# Mutating a minibinder against a NAC domain-containing protein

The target is a NAC domain-containing protein from Carya illinoinensis.

Target sequence: MYEEYCVLRFCPTDKELVECYLKRKISNQPVPVSWIVSANIYRHKPEFLSKVFKDYGETEWYFFTPRDRKYPNGTHPSRSTDGGYWKATGVDKSTESHGEHIGFKKSLVFYRGKPPKGVKTNWIMYEFTVKDPPQNKRDANDMRLDDWVLCRVKNKIDKSPKTRTEVDVDNENFDIVNDTENDTLWNLENAL

Starting binder sequence: MKISKENLEKILKVRESGFKKFRFSRANGSEVLEKDSEEGKEYLALLEDLEPGQLKLKIEPVE

Structure prediction before any mutation:
């Protein structure tokens, strides 16, 4: 009976997320027992996801999600809901295993409202993709961009007061610059 | 994105009932929602977006 003493904690590294979970999910292979929820999450606010899936996390949640194209024949994913949108906050970072590049990690922040006038929230996402994803477009009507990517969605409220000086300095410099650039790119994606 | 036959049947049961409400249940709790409210519509839309069989989530019509 699992209830007596040990509680397994799901704390995978970026490498493990890509190699042990995402690559297996994409290849339709058995995925280790985990707390990862398979759902199309880009249509839903993170607050709503945290409420529905509160049994699967406290301050962070993991999802396997498809990504759909924003426009027919486009290459940009749709990352907006009626109540907000995810905005990228920097360049993609490489995920490596044994010295090999195996995938990418994108950082995003959720904004309430419509671009460019959205209000930044404390919800962040790390979006993991594999280096060489299989081609998933099957016909001209297929709006699917990716069958699966893996997203770590978290609310960073609990980190604000005590670690703010160290983290905020790094985040402020990086996030501020990237938010401005990403606002411009976001507007282009939406306009086009 | 594919809605499962199982999830579709649950959604249709709620949508085709004469009741205005449904109950959303998870392992450790439930909520009653108006099916035509914005929140109720979002719960039903999420069930459409969920891969089948992985979670113990349920919906049912309520008077």
């Amino acid at each position: 009976m699992y209830e007596e003493y040990c509680v397994l904690r799901f704390c995978p590294t970026d490498k493990e997320l890509v190699e042990c979970y995402l690559k297996r999910k994409i290849s339709n292979q058995p995925v280790p027992v985990s707390w990862i929820v398979s759902a199309n999450i880009y249509r839903h606010k993170p607050e709503f996801l945290s409420k529905v899936f509160k049994d699967y996390g406290e301050t962070e949640w993991y999802f396997f999600t498809p990504r759909d194209r924003k426009y027919p024949n486009g290459t940009h994913p749709s990352r907006s809901t009626d109540g907000g949108y995810w905005k990228a906050t920097g360049v993609d970072k490489s995920t490596e295993s044994h010295g090999e590049h195996i995938g990418f990690k994108k950082s995003l922040v959720f904004y309430r409202g419509k671009p460019p006038k959205g209000v930044k929230t404390n919800w962040i996402m790390y979006e993991f993709t594999v280096k060489d994803p299989p081609q998933n477009k099957r016909d001209a009507n297929d709006m699917r961009l990716d069958d699966w990517v893996l997203c770590r969605v978290k609310n960073k409220i609990d980190k604000s007061p005590k670690t703010r000086t160290e983290v905020d300095v790094d985040n402020e410099n990086f996030d501020i610059v990237n938010d401005t650039e990403n606002d411009t790119l976001w507007n282009l994606e939406n306009a086009l | 994105m594919k809605i499962s036959k199982e999830n579709l049947e649950k959604i249709l049961k709620v949508r085709e009932s004469g009741f205005k409400k449904f109950r959303f249940s998870r392992a450790n709790g439930s909520e009653v929602l108006e099916k035509d409210s914005e929140e109720g519509k979002e719960y039903l839309a999420l069930l459409e977006d969920l891969e089948p069989g992985q979670l113990k989530l349920k919906i049912e019509p309520v008077e």

Every structure and every effect on binding here is a computer prediction, not a measurement.

## Trial 1: E39→Y

Problem: What does E39→Y, in the binder's second helix, do to the starting design, our first reference?

Solution: It is predicted to weaken binding. E39 forms a salt bridge with target K51, whereas tyrosine only packs against target F48 and K51. That packing apparently cannot replace the charge pair.

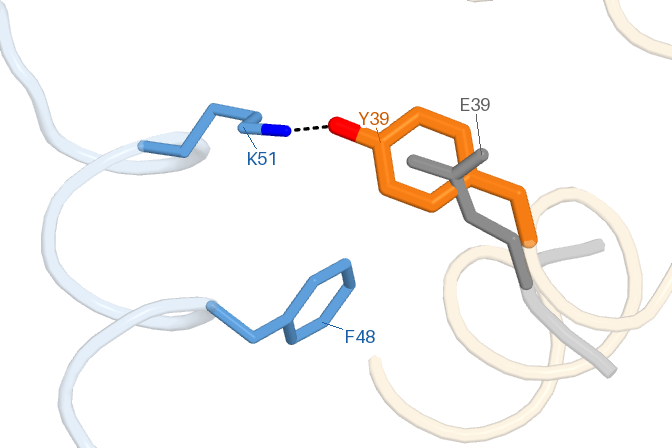
E39→Y beside target F48 and K51, with the old side chain gray, the new one orange and target residues blue. Only one of the repeated predictions is pictured each time, with dashes for its possible hydrogen bonds; only those that persist from model to model count as bonds in the text.

## Trial 2: R26→E and Q54→I

Problem: How does the binder fare with R26→E in its first strand and Q54→I in a loop?

Solution: It is predicted to bind worse. In the reference, R26 hydrogen-bonds to the backbone of target K51 and V52, and Q54 to that of target S38. The variant has no reliable pose, and either mutation could be responsible.

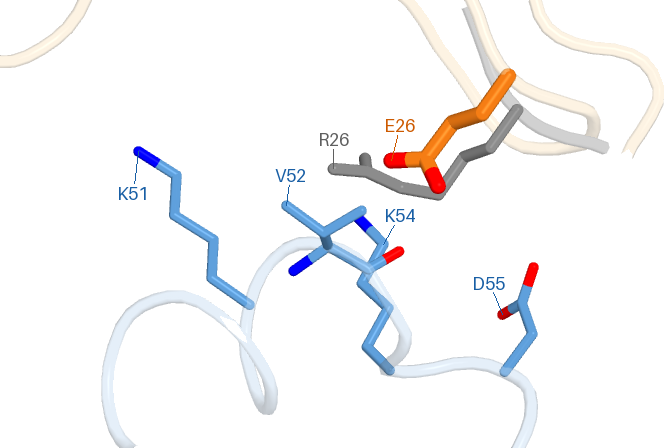
R26→E with target K51, V52, K54 and D55.

## Trial 3: E39→L and E51→K

Problem: What follows from pairing E39→L with the loop mutation E51→K?

Solution: The pair is computed to be unfavorable. L39 touches target F48 but gives up the salt bridge to target K51. At binder position 51, a salt bridge with target K25 becomes a meeting of positive charges, and the side-chain hydrogen bond to target S38 disappears. Either loss could matter.

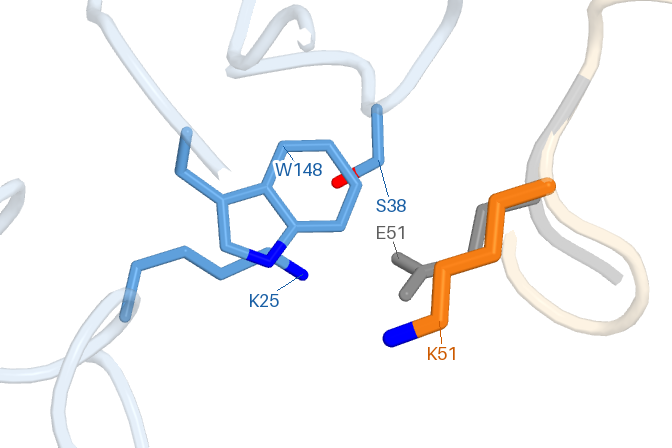
E51→K with target K25, S38 and W148.

## Trial 4: D49→S

Problem: Does D49→S, at the end of the second helix, help or hurt?

Solution: It is predicted to strengthen binding and becomes the reference. Serine gives up aspartate's salt bridge to target R43 and hydrogen bond to target H44, but still bonds to the backbone of target N40. Binder E42 now hydrogen-bonds to H44, and binder L46 reaches target L49. The smaller residue may let the helix settle more closely.

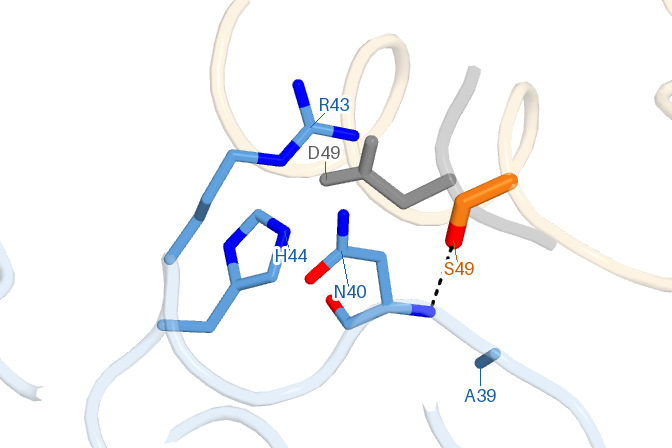
D49→S with target A39, N40, R43 and H44.

## Trial 5: E42→F

Problem: What is the effect of E42→F in the same helix?

Solution: The variant is predicted to bind far worse. E42 hydrogen-bonds to target H44 and rests against target F48. Phenylalanine is bulkier and cannot make that bond, which may be why no dependable pose emerges.

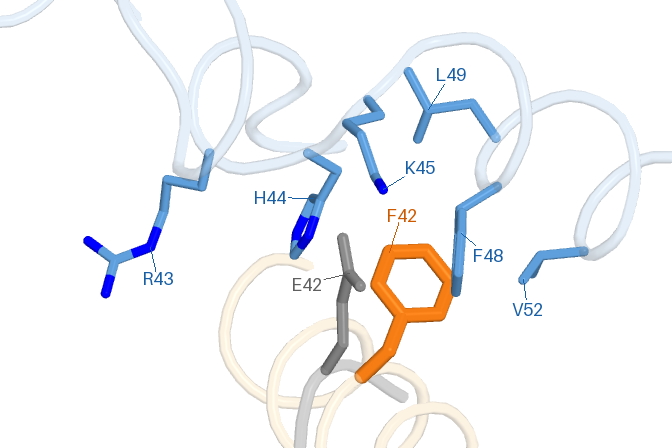
E42→F among target R43, H44, K45, F48, L49 and V52.

## Trial 6: M1→P

Problem: What does M1→P do at the binder's N-terminus?

Solution: Predicted binding is essentially unchanged, so the reference stays. Methionine has no consistent contact here, while proline lies against target P66 and R144. These peripheral contacts seem to add little.

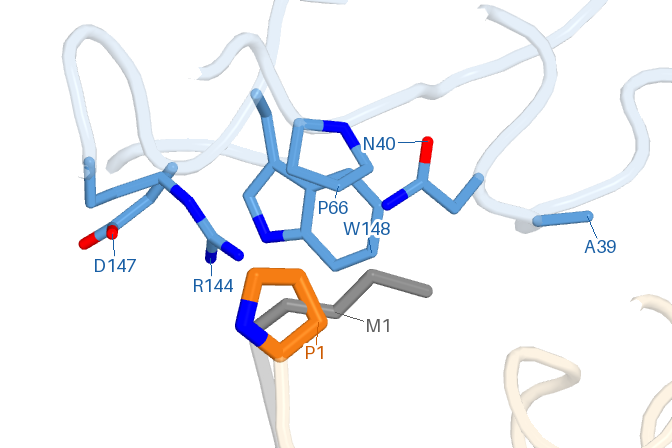
M1→P near target N40, P66, R144 and W148.

## Trial 7: E51→W

Problem: How does the binder respond to E51→W?

Solution: This mutation is computed to be strongly unfavorable, and the pose becomes uncertain. Tryptophan cannot reproduce glutamate's salt bridge with target K25 and is poorly shaped to copy its hydrogen bond to target S38. Together with trial 3, this suggests the site prefers an acid.

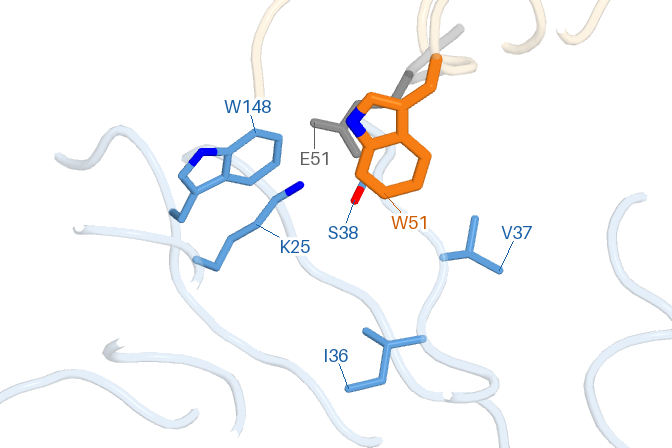
E51→W laid onto the reference pose, with target K25, V37, S38 and W148.

## Trial 8: A27→P

Problem: What happens with A27→P, in the loop after the first strand?

Solution: The design is predicted to bind better and becomes the reference. Alanine only grazes target D55. Proline packs against it, and neighboring binder N28 gains packing and a backbone hydrogen bond there. Proline restricts the backbone, so it may hold the loop in a useful shape.

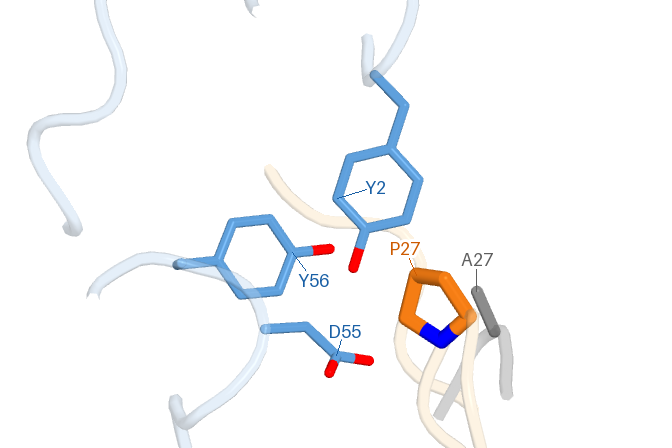
A27→P with target Y2, D55 and Y56.

## Trial 9: L46→Y

Problem: How does L46→Y, in the second helix, change things?

Solution: It is predicted to weaken binding greatly. Leucine nestles among target H44, F48, L49, V52 and F53. Tyrosine loses L49, and the binder shifts, breaking the links from its E39 to target K51 and its E42 to target H44. The ring probably fits this largely hydrophobic patch poorly.

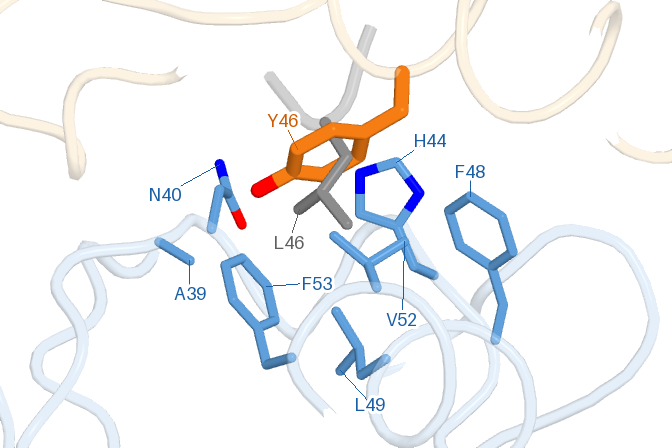
L46→Y among target H44, F48, L49, V52 and F53.

## Trial 10: L46→H

Problem: What about a smaller ring, L46→H?

Solution: This is computed to be highly unfavorable. No trustworthy pose remains to compare with leucine's packing. Histidine is flat and polar, plausibly a poor substitute for a branched hydrocarbon.

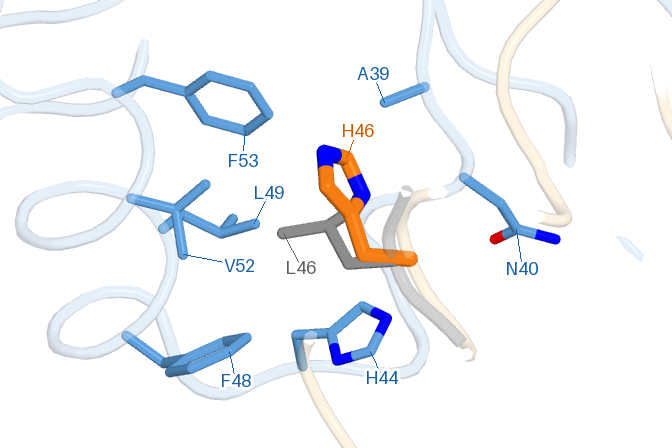
L46→H laid onto the reference pose, with target H44, F48, L49, V52 and F53.

## Trial 11: M1→Q and L46→Y

Problem: What results when M1→Q accompanies L46→Y?

Solution: The double mutant is predicted to bind much worse. Binder position 1 only brushes the target with either residue. Y46 again misses target L49, and the pose shifts. Since L46→Y alone behaves similarly, it is the likely cause.

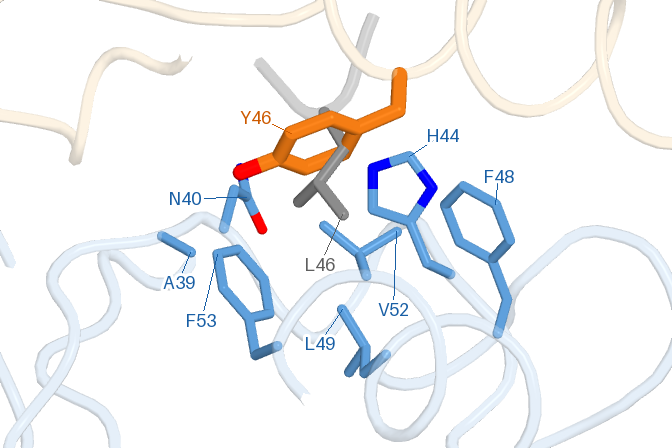
L46→Y in the double mutant, with target H44, F48, L49, V52 and F53.

## Trial 12: L46→F

Problem: How does the fully nonpolar ring of L46→F compare with the reference?

Solution: It is predicted to weaken binding sharply. Phenylalanine reaches target A39 but loses target L49. Binder L50 leaves target F53, and binder R26 loses its hydrogen bonds to the target backbone. Every ring tried here fares badly, suggesting that leucine's shape matters beyond its hydrophobicity.

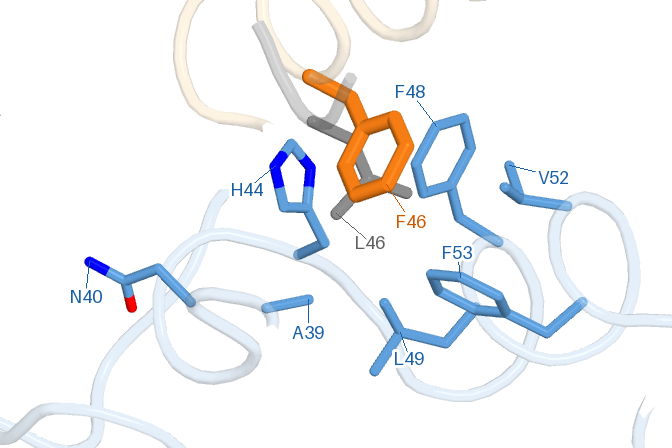
L46→F with target A39, H44, F48, L49, V52 and F53.

## Trial 13: F22→W and R26→Y

Problem: What do F22→W and R26→Y, both in the first strand, do together?

Solution: They are computed to be favorable, and both enter the reference. Binder position 22 makes no lasting contact before or after. Y26 packs against target K51 and V52, replacing arginine's hydrogen bonds to their backbone and removing a positive charge near target K54. Binder E42 also gains a bond to the backbone of target K45, though binder F24 and P27 lose packing. Relief of charge repulsion may help, but neither mutation is tested alone.

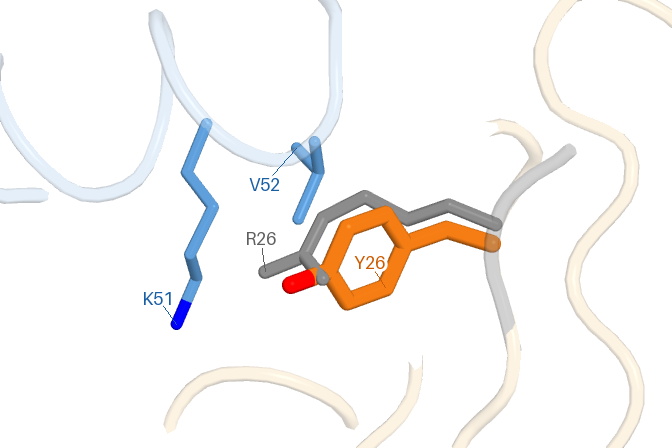
R26→Y with target K51 and V52, the old binder laid onto the new pose.

## Trial 14: P27→M

Problem: What is the effect of P27→M in the adjoining loop?

Solution: The variant is predicted to bind far worse. Methionine packs against target D55, which proline now only skims, and binder E39 regains its salt bridge to target K51. However, binder Y26 comes away from target K51 and V52. As in trial 8, proline's value may lie in shaping the loop.

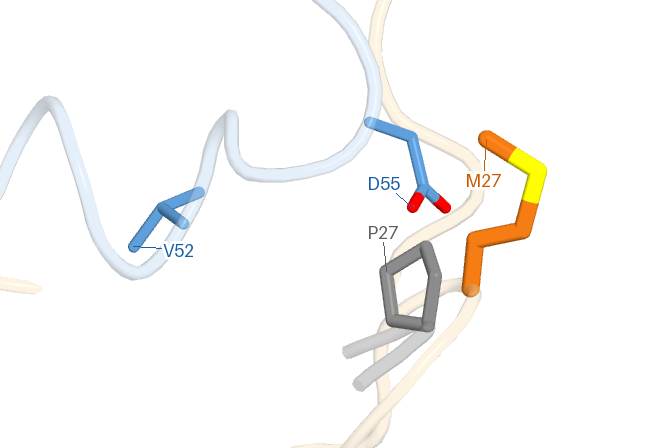
P27→M with target V52 and D55.

## Trial 15: Q54→Y

Problem: How does the loop mutation Q54→Y fare?

Solution: It is computed to be very unfavorable. Glutamine hydrogen-bonds to the backbone of target I36 and S38. Tyrosine keeps the I36 bond, trades the S38 backbone bond for one to its side chain, and adds packing on target I36, S38 and Y56. These contacts do not readily explain so large a drop.

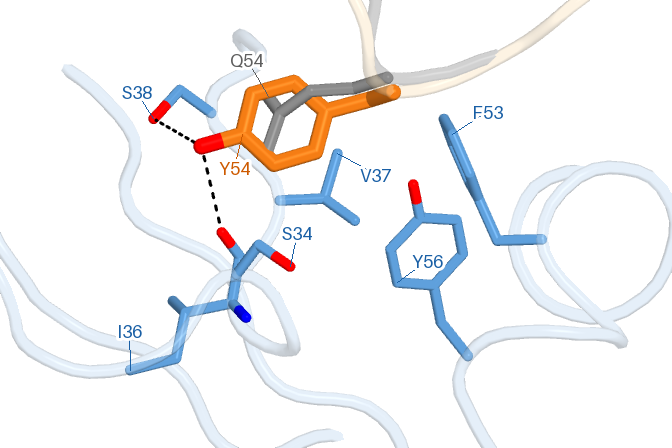
Q54→Y with target I36, V37, S38, F53 and Y56.

## The final design

The best design comes from trial 13 and carries F22→W, R26→Y, A27→P and D49→S. It has a confidently modelled interface and is predicted to bind far better than the start.

Final binder sequence: MKISKENLEKILKVRESGFKKWRFSYPNGSEVLEKDSEEGKEYLALLESLEPGQLKLKIEPVE

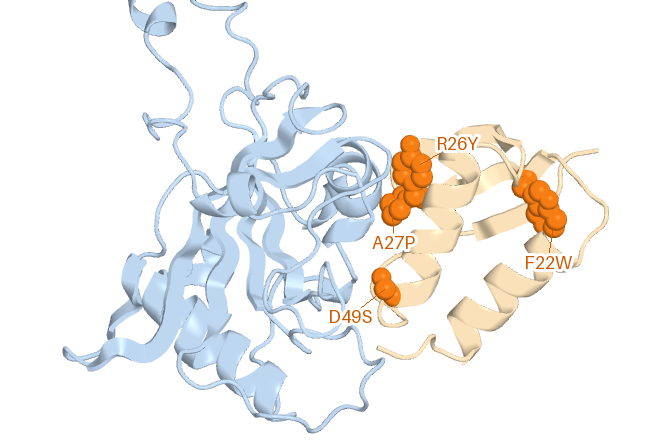
The final complex, with the target pale blue, the binder pale orange and the mutated side chains as orange spheres.

## What this target wants from a binder

The predictions favor leucine at binder position 46, against the patch around target F48 and F53, with binder Y43, L50 and L55 packing nearby. Around this core they favor polar partners: binder E42 for target H44, E51 for target K25 and S38, and Q54 for the target backbone at I36 and S38. Glutamate also beats tyrosine at position 39, although in the final model binder E31 supplies the salt bridge to target K51.

A small serine is preferred at binder position 49, beside target N40, and proline at 27, near target D55. Y26 covers target K51 and V52, with its benefit seen only alongside W22. Position 1 seems to matter little.

The predictions argue against rings at position 46, aromatic replacements for E39, E42, E51 or Q54, and methionine in place of P27. Extra contacts alone are no guarantee of better predicted binding.